# Reading a Nanobody Interface One Mutation at a Time

The target is a DUF4279 domain-containing protein from Bacillales, and the binder is a nanobody.

Target sequence: MDKTTIMVEFAVMGDEFPPDEVTKALSIKPTSSWLKGEKIADKNITRKETSWAISTGYEESLDMNEQLQKIIVLFENKKADLRRVSKLYELDCKFFVVIKIVENYCPGIYIDCALVDFLREIKAEIDMDLYVT

Starting binder sequence: QVQLQESGGGLVQAGGSLRLSCAASGSSISRYNVGWYRQAPGKQRELVAVIGRRGIDYADSVKGRFTISRDNAKNTVYLQMDSLRPEDTAVYYCNAVPKANPLELYWGQGTQVTVSS

The two are predicted to dock like this:
Amino acid sequence: MDKTTIMVEFAVMGDEFPPDEVTKALSIKPTSSWLKGEKIADKNITRKETSWAISTGYEESLDMNEQLQKIIVLFENKKADLRRVSKLYELDCKFFVVIKIVENYCPGIYIDCALVDFLREIKAEIDMDLYVT
Amino acid sequence: QVQLQESGGGLVQAGGSLRLSCAASGSSISRYNVGWYRQAPGKQRELVAVIGRRGIDYADSVKGRFTISRDNAKNTVYLQMDSLRPEDTAVYYCNAVPKANPLELYWGQGTQVTVSS
């Protein structure tokens, strides 16, 4: 029996930039990266932006903040580096949260002041998609 | 298409000042976001200052001591470095990232800054 899962991905995105420059600036290896115009496997669509991203993948969870912290901790001492490289390449930072809700087991979603401060400091947006299966 | 030439490095005593210049030719510097990097021996290259469309920012290690600026009439970006410390010793490079095509990166050849105690 499937259970409710949450995936958190942090992405640094821009038009056409070299993702390896983000890796160098942060000394953090991404879990995925792609270039604008690259085909999405098994789909008839292409990437609209270049992306450098770190993802938790889908994990069983009923707590969004716990899943976000797994990513946020990686950037604890990298916020200034991220701001500089983002200004140099005109990049935007975004969290993607995808929640797959099974049998109405809805997760807690709590946006505390620490999360708000972190997002503001790196000028990141957060985008949540909820799917009821 | 843009060529960059750094200048203004040298030997200076701790507490002193230097002004680095990144002179551009072949294209207007206003078409680029510009970063100053430094690389000390045995260290990775560090982006210490940026100036561009989205504003100015600095590494924490230099904030309050370094000032980046641009003079479009002279086609030059400057790095004013005050209150220099021995740990600022490095080769300093300017880097220009085209706003229209940011895959083509342009680098200067670097200028040595040496801060003695």

Every structure and binding effect described here is computed, not measured; the effects are plausible, but they remain predictions. Residues are numbered sequentially along each chain.

## 1. R53I

Is the R53I mutant predicted to improve on the starting design, which serves as the first baseline? No, it is a large step backward, so the baseline stays as it is.

R53 sits in CDR2, where its positive side chain packs on the target's E90 and forms a salt bridge with it. Isoleucine is greasy and uncharged, so it cannot make that salt bridge. The mutant has no reliable modelled pose, so its own contacts can't be read, but losing the charge pairing is a likely reason for the drop.

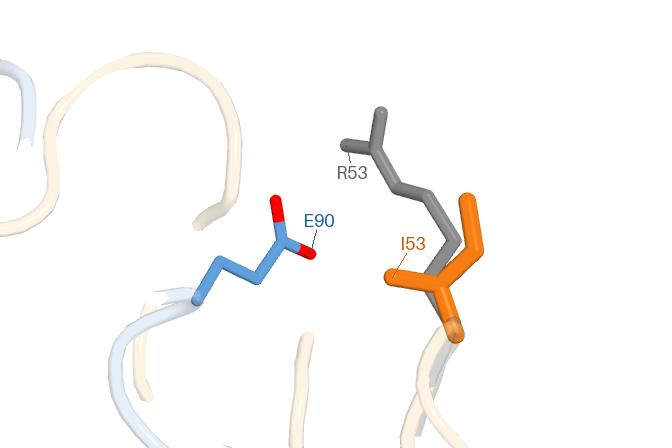
Close-up of R53I, with the old side chain in gray, the new one in orange and the target's E90 in blue. These views use one predicted model apiece and draw its polar contacts as dashes; the discussion ignores those that don't recur across predictions.

## 2. G52S

Would ordering G52S give you a better binder than the baseline? Yes, a better one is predicted, and this mutant becomes the new baseline.

Position 52 is also in CDR2. Glycine has no side chain to offer, and it makes no steady contact with the target. Serine adds a small polar group, which hydrogen-bonds to the backbone of the target's K87 and packs against that residue. The new hydrogen bond probably accounts for the gain, at little cost in bulk.

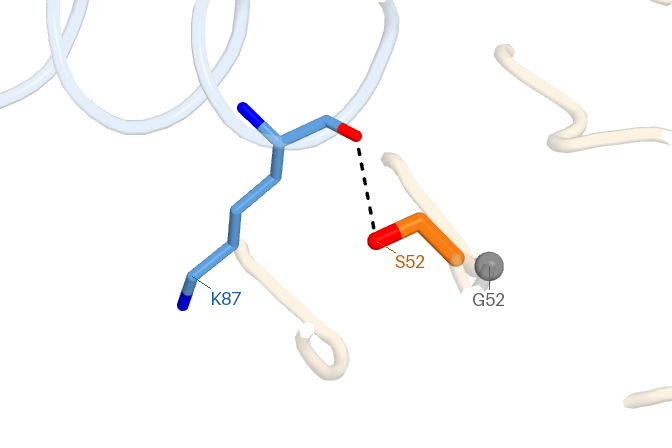
Close-up of G52S beside the target's K87.

## 3. V50M

What does V50M do to affinity for the target? It is predicted to lower it by a wide margin, and the baseline is kept.

V50, at the start of CDR2, packs on three target residues: R84, K87 and L88. Methionine is also hydrophobic, so the greasy character survives the swap; what changes is the length and shape of the side chain. No trustworthy pose comes out for this mutant. One inference is that the space around V50 suits a compact side chain better than a long one.

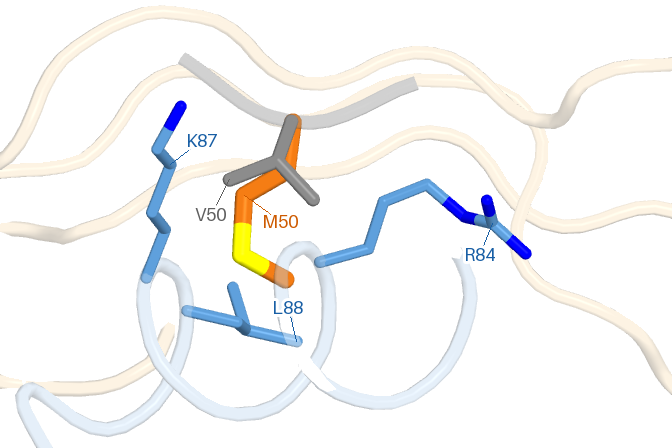
Close-up of V50M, laid onto the earlier design's pose, with the target's R84, K87 and L88.

## 4. A59W

Before A59W goes on the order sheet, does it hurt binding to the target? Yes, binding is predicted to suffer, plainly though not drastically, so the mutation is not carried forward.

A59 lies near the end of CDR2 and only grazes the target's R84. Tryptophan, far larger and aromatic, does pack on R84. You might expect that extra contact to help, yet the prediction goes the other way. The listed contacts don't show why; perhaps so bulky a side chain costs more here than its new contact returns.

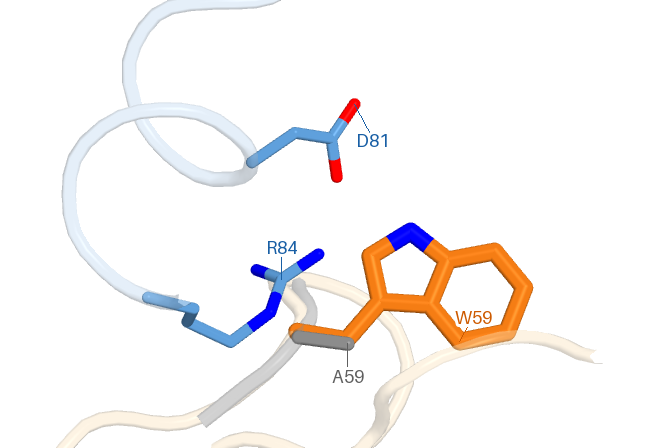
Close-up of A59W, with the target's D81 and R84.

## 5. V34I + R54E

What would you expect if V34I + R54E were applied to the binder and then tested against the target? Expect much weaker binding, according to the prediction; the baseline stands.

V34, in CDR1, makes only slight contact with the target's L88. R54, in CDR2, does much more: its side chain hydrogen-bonds to the backbone of E90 and L91, packs on E90 and forms a salt bridge with D92. Glutamate reverses the charge, placing a negative group near two acids, which would likely repel it. Still, the mutant has no dependable pose, and the pair was tried together, so the loss can't be assigned to either mutation alone.

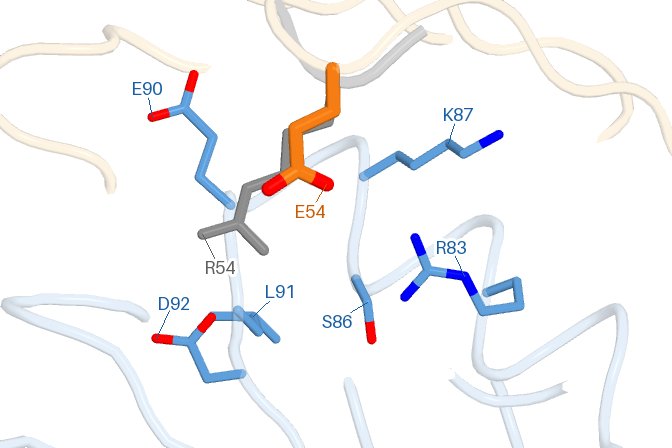
Close-up of R54E, with the target's R83, S86, K87, E90, L91 and D92.

## 6. P102G

Is P102G predicted to be an improvement on the baseline? Yes, it is, and the mutant takes over as the baseline.

P102 is in CDR3 and packs on the target's E16. Glycine gives up that side-chain packing, but its backbone now forms a hydrogen bond with the backbone of E16. Elsewhere, the binder's framework residue Q44 gains a hydrogen bond to the target's S27. Glycine is more flexible than proline, which may let the loop settle into this backbone pairing.

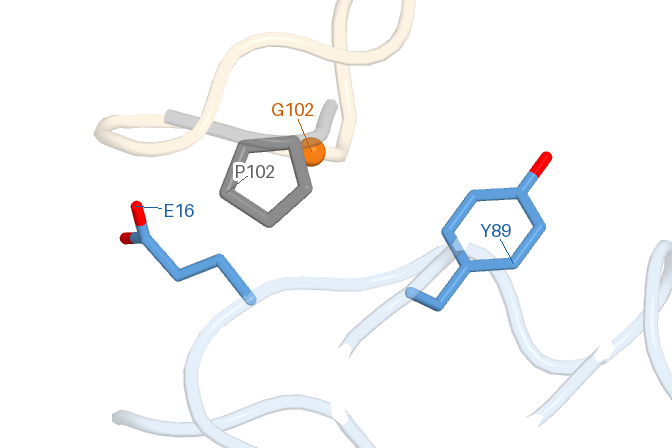
Close-up of P102G, with the target's E16 and Y89.

## 7. N33R

Would you get a better binder by ordering N33R? No, a much worse one is predicted, and the baseline is unchanged.

N33, in CDR1, is a busy residue. Its side chain hydrogen-bonds to the backbone of the target's L88 and to E90, and it also packs on L88. Arginine is polar too, and its positive charge might seem welcome near acidic E90. But the model finds no convincing pose for the mutant. Arginine is much longer than asparagine, so size is the likelier problem.

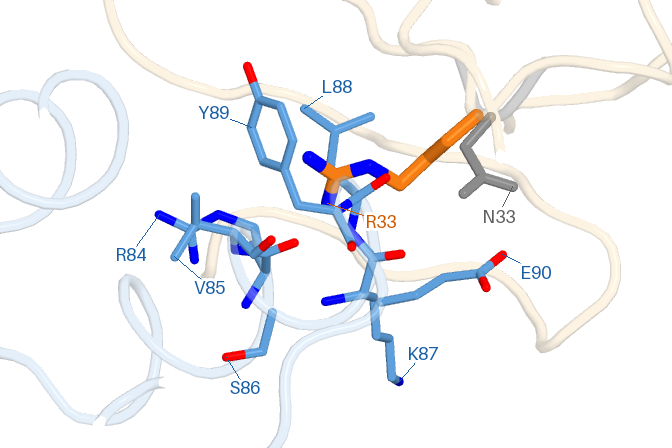
Close-up of N33R, laid onto the earlier design's pose, with the target's R84 to E90.

## 8. G35D + S52Q

What does the pair G35D + S52Q do to affinity? It is predicted to lower it greatly, so neither mutation is kept.

In the baseline, the binder's G35 lightly touches the target's L88, while S52 hydrogen-bonds to the backbone of K87. The mutant is modelled in a different pose. There D35 lies near the target's I45, and Q52 packs on K48 and hydrogen-bonds to its backbone. Glutamine is longer than serine, and aspartate brings a charge to a spot beside a greasy leucine; either could disturb the original fit, and the pair doesn't tell you which does.

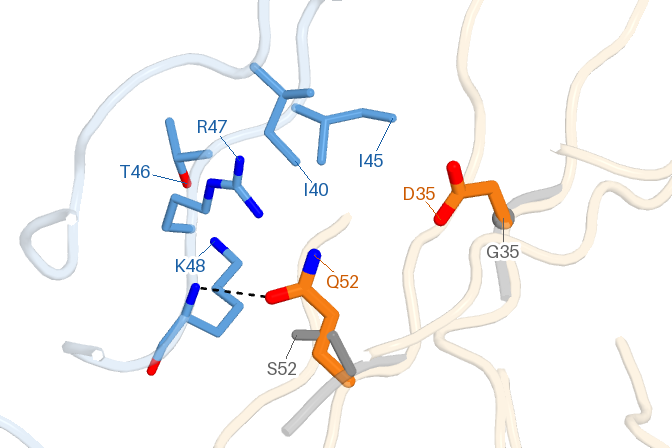
Close-up of S52Q and G35D, with the old binder laid onto the new pose and the target's I40, I45, T46, R47 and K48.

## 9. G35P + A100V

Does G35P + A100V hurt binding to the target? Yes, the prediction is a heavy loss, and the baseline remains in place.

G35 grazes the target's L88 from CDR1, and A100 grazes D15 and E16 from CDR3. Neither is a major contact in the baseline, and the mutant yields no pose firm enough to interpret. Proline is rigid where glycine is flexible, so it may upset the shape of CDR1. That remains a guess, because the valine at position 100 was changed at the same time.

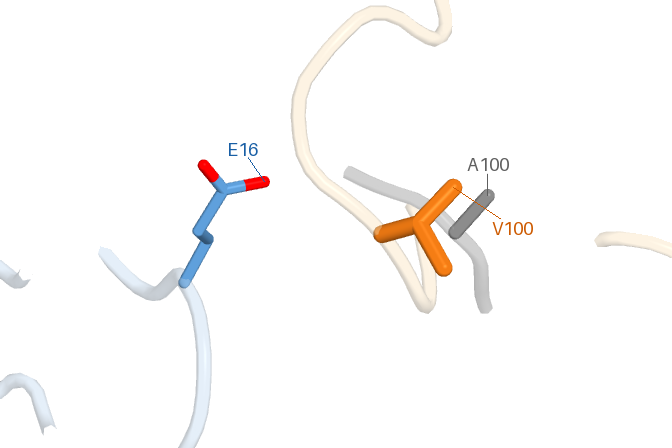
Close-up of A100V, laid onto the earlier design's pose, with the target's E16.

## 10. S28P + A100E

What would you expect from S28P + A100E, tested against the target? Expect stronger binding, by the prediction; both mutations enter the baseline.

The contacts offer little explanation. Position 28, in CDR1, has no steady contact with the target either before or after the change. At position 100, alanine lightly touches the target's D15 and E16, while glutamate comes near only D15. Since both of those side chains are acidic, charge attraction can't be the reason. The gain belongs to the pair, with its source unresolved.

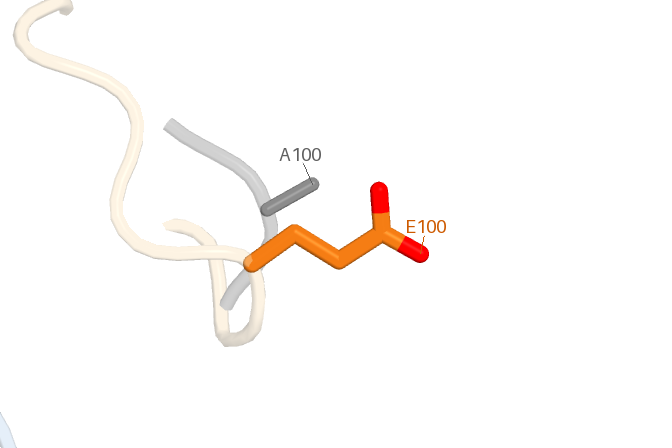
Close-up of A100E, with no target residue near enough to be drawn.

## 11. R31L + P98L

Is the R31L + P98L mutant predicted to beat the baseline? No, it is a plain step backward, and the baseline is retained.

Neither R31, in CDR1, nor P98, in CDR3, has a steady contact with the target, and the leucines find none either. The changes appear around them. K99 gains a side-chain hydrogen bond to the backbone of the target's Y89, and L103 gains a backbone hydrogen bond to E16. Meanwhile, R53 no longer packs on E90, nor L105 on E21. With gains and losses on both sides, the contacts don't settle the matter.

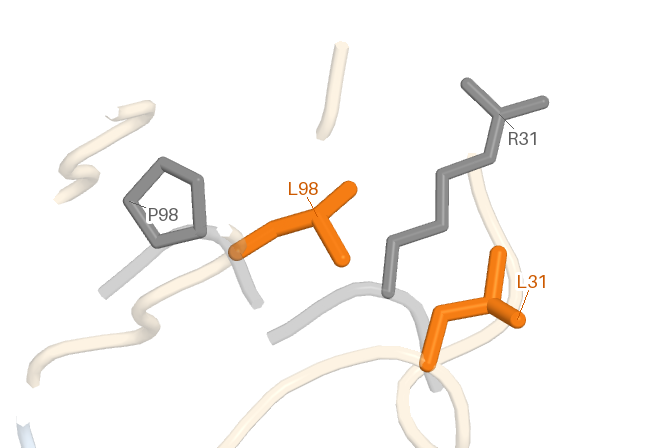
Close-up of R31L and P98L, with no target residue near enough to be drawn.

## 12. P98L + L105A

Would ordering P98L + L105A give you a better binder than the baseline? Yes, a better one is predicted, and both mutations are carried forward.

L98 again makes no steady contact. L105, in CDR3, packs on the target's P18, E21 and Y89, and alanine gives all of that up. R53 also stops packing on E90. Fewer contacts, yet a better prediction: the contact list doesn't explain it. Notice that P98L also appeared in the previous, weaker mutant, so its effect depends on its company, and neither mutation can claim this gain alone.

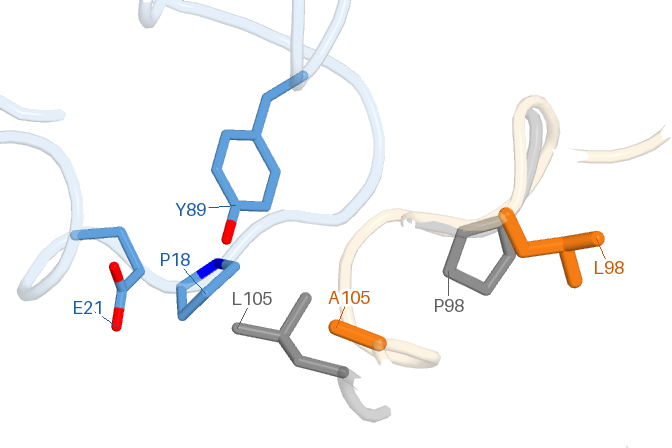
Close-up of L105A and P98L, with the target's P18, E21 and Y89.

## 13. R53K + L103I

What does R53K + L103I do to affinity for the target? It is predicted to lower it sharply, so the baseline stays put.

Lysine keeps the positive charge of R53, but here it only brushes the target's E90 and loses the salt bridge. In CDR3, L103 packs on E16, F17 and P18, whereas I103 keeps only E16. Nearby, N101 loses its hydrogen bond to E16 and its packing there, and G102 loses its backbone pairing with E16. The loosened CDR3 contacts probably matter, but the two mutations can't be separated.

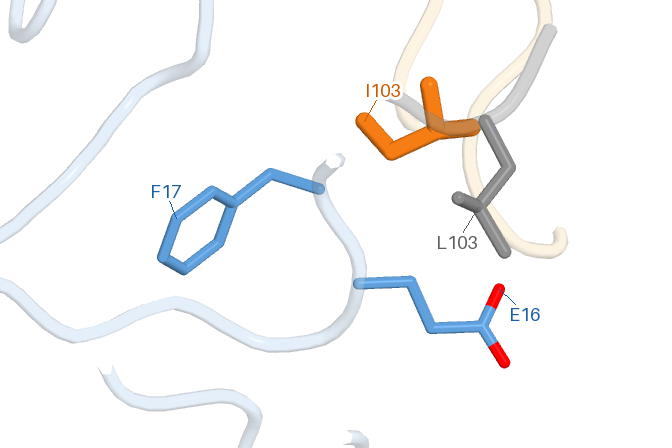
Close-up of L103I, with the old binder laid onto the new pose and the target's E16 and F17.

## 14. V50L

Before you order V50L, does it hurt binding to the target? Yes, badly, by the prediction, and valine stays in the baseline.

Leucine is hydrophobic, like valine, and only slightly larger. Even so, the modelled pose shifts: L50 packs on the target's K48 instead of R84, K87 and L88. Methionine at this position also fared far worse. Together, the two results suggest that greasiness alone isn't enough and that the side chain must also be compact.

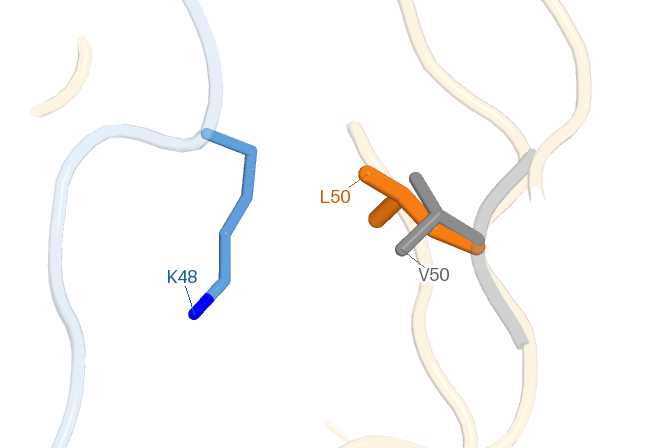
Close-up of V50L, with the old binder laid onto the new pose and the target's K48.

## 15. G55D

What would you expect if G55D were applied to the binder? Expect much weaker binding, the prediction says; the baseline is not replaced.

G55, in CDR2, just touches the target's K87. Aspartate packs on that lysine, and their opposite charges look like a good match. But S52 loses its packing on K87, and R54 loses both its packing on E90 and its hydrogen bond to that residue's backbone. The new contact probably doesn't repay what its neighbors give up.

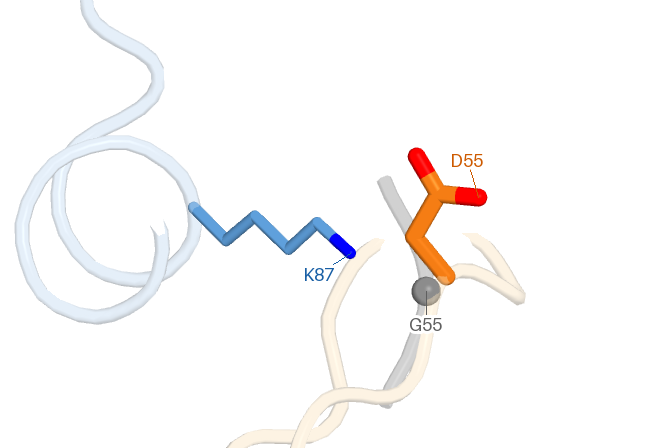
Close-up of G55D beside the target's K87.

## 16. G35V

Is G35V, on its own, predicted to improve on the baseline? No, it is a large step backward, and glycine is kept.

V35 packs on the target's L88, which glycine only grazes, and R53 regains its packing on E90. In exchange, the framework residues Y37 and L47 both lose their packing on L88. A plausible reading is that valine's added bulk crowds out neighbors that already use that leucine well.

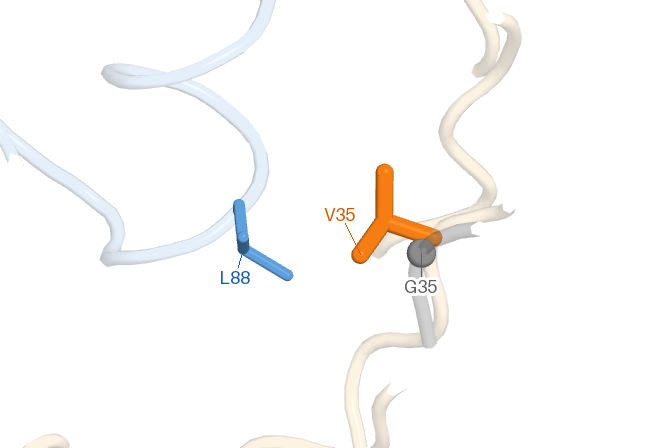
Close-up of G35V beside the target's L88.

The overall best is therefore the baseline set by P98L + L105A, which also carries G52S, P102G, S28P and A100E. It is predicted to bind far better than the starting design.

Final binder sequence: QVQLQESGGGLVQAGGSLRLSCAASGSPISRYNVGWYRQAPGKQRELVAVISRRGIDYADSVKGRFTISRDNAKNTVYLQMDSLRPEDTAVYYCNAVLKENGLEAYWGQGTQVTVSS

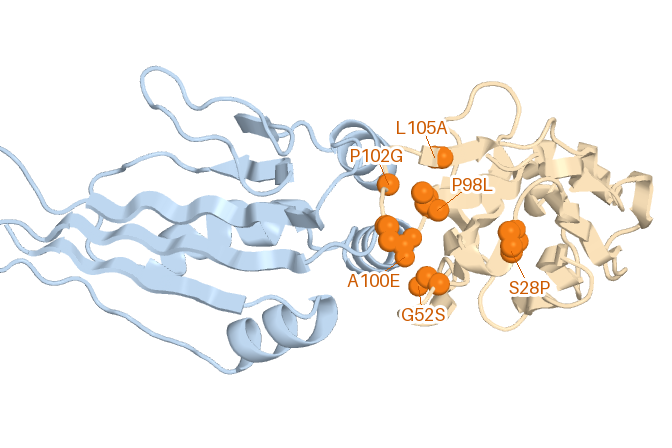
The whole final complex, with the target in pale blue, the binder in pale orange and the side chains that differ from the start as orange spheres.

## What this target wants from a binder

The predictions favor positive charge facing the target's acidic E90 and D92. Arginine at 53 and 54 supplies it: losing the charge at 53 is costly, while lysine there and glutamate at 54 fail only in pairs, so those lessons are less certain. D57 offers the opposite charge to the target's R83 and K87, though no mutation tests it.

Around the target's L88, the predictions favor a close, compact fit: asparagine at 33, glycine at 35 and valine at 50, with Y37 and L47 packing alongside. Avoid extra bulk here, even when it is greasy. At 52, a small polar serine serves well; at 55, glycine is preferred to aspartate; at 59, alanine is preferred to tryptophan.

In CDR3, glycine at 102 pairs with the backbone of the target's E16, and leucine at 103 covers E16, F17 and P18. Isoleucine at 103 looks risky, though it was tried only alongside R53K. The benefits of P28, E100, L98 and A105 are tied to their pairs, and the contacts don't explain them. A new contact, then, is worth having only if its neighbors keep theirs.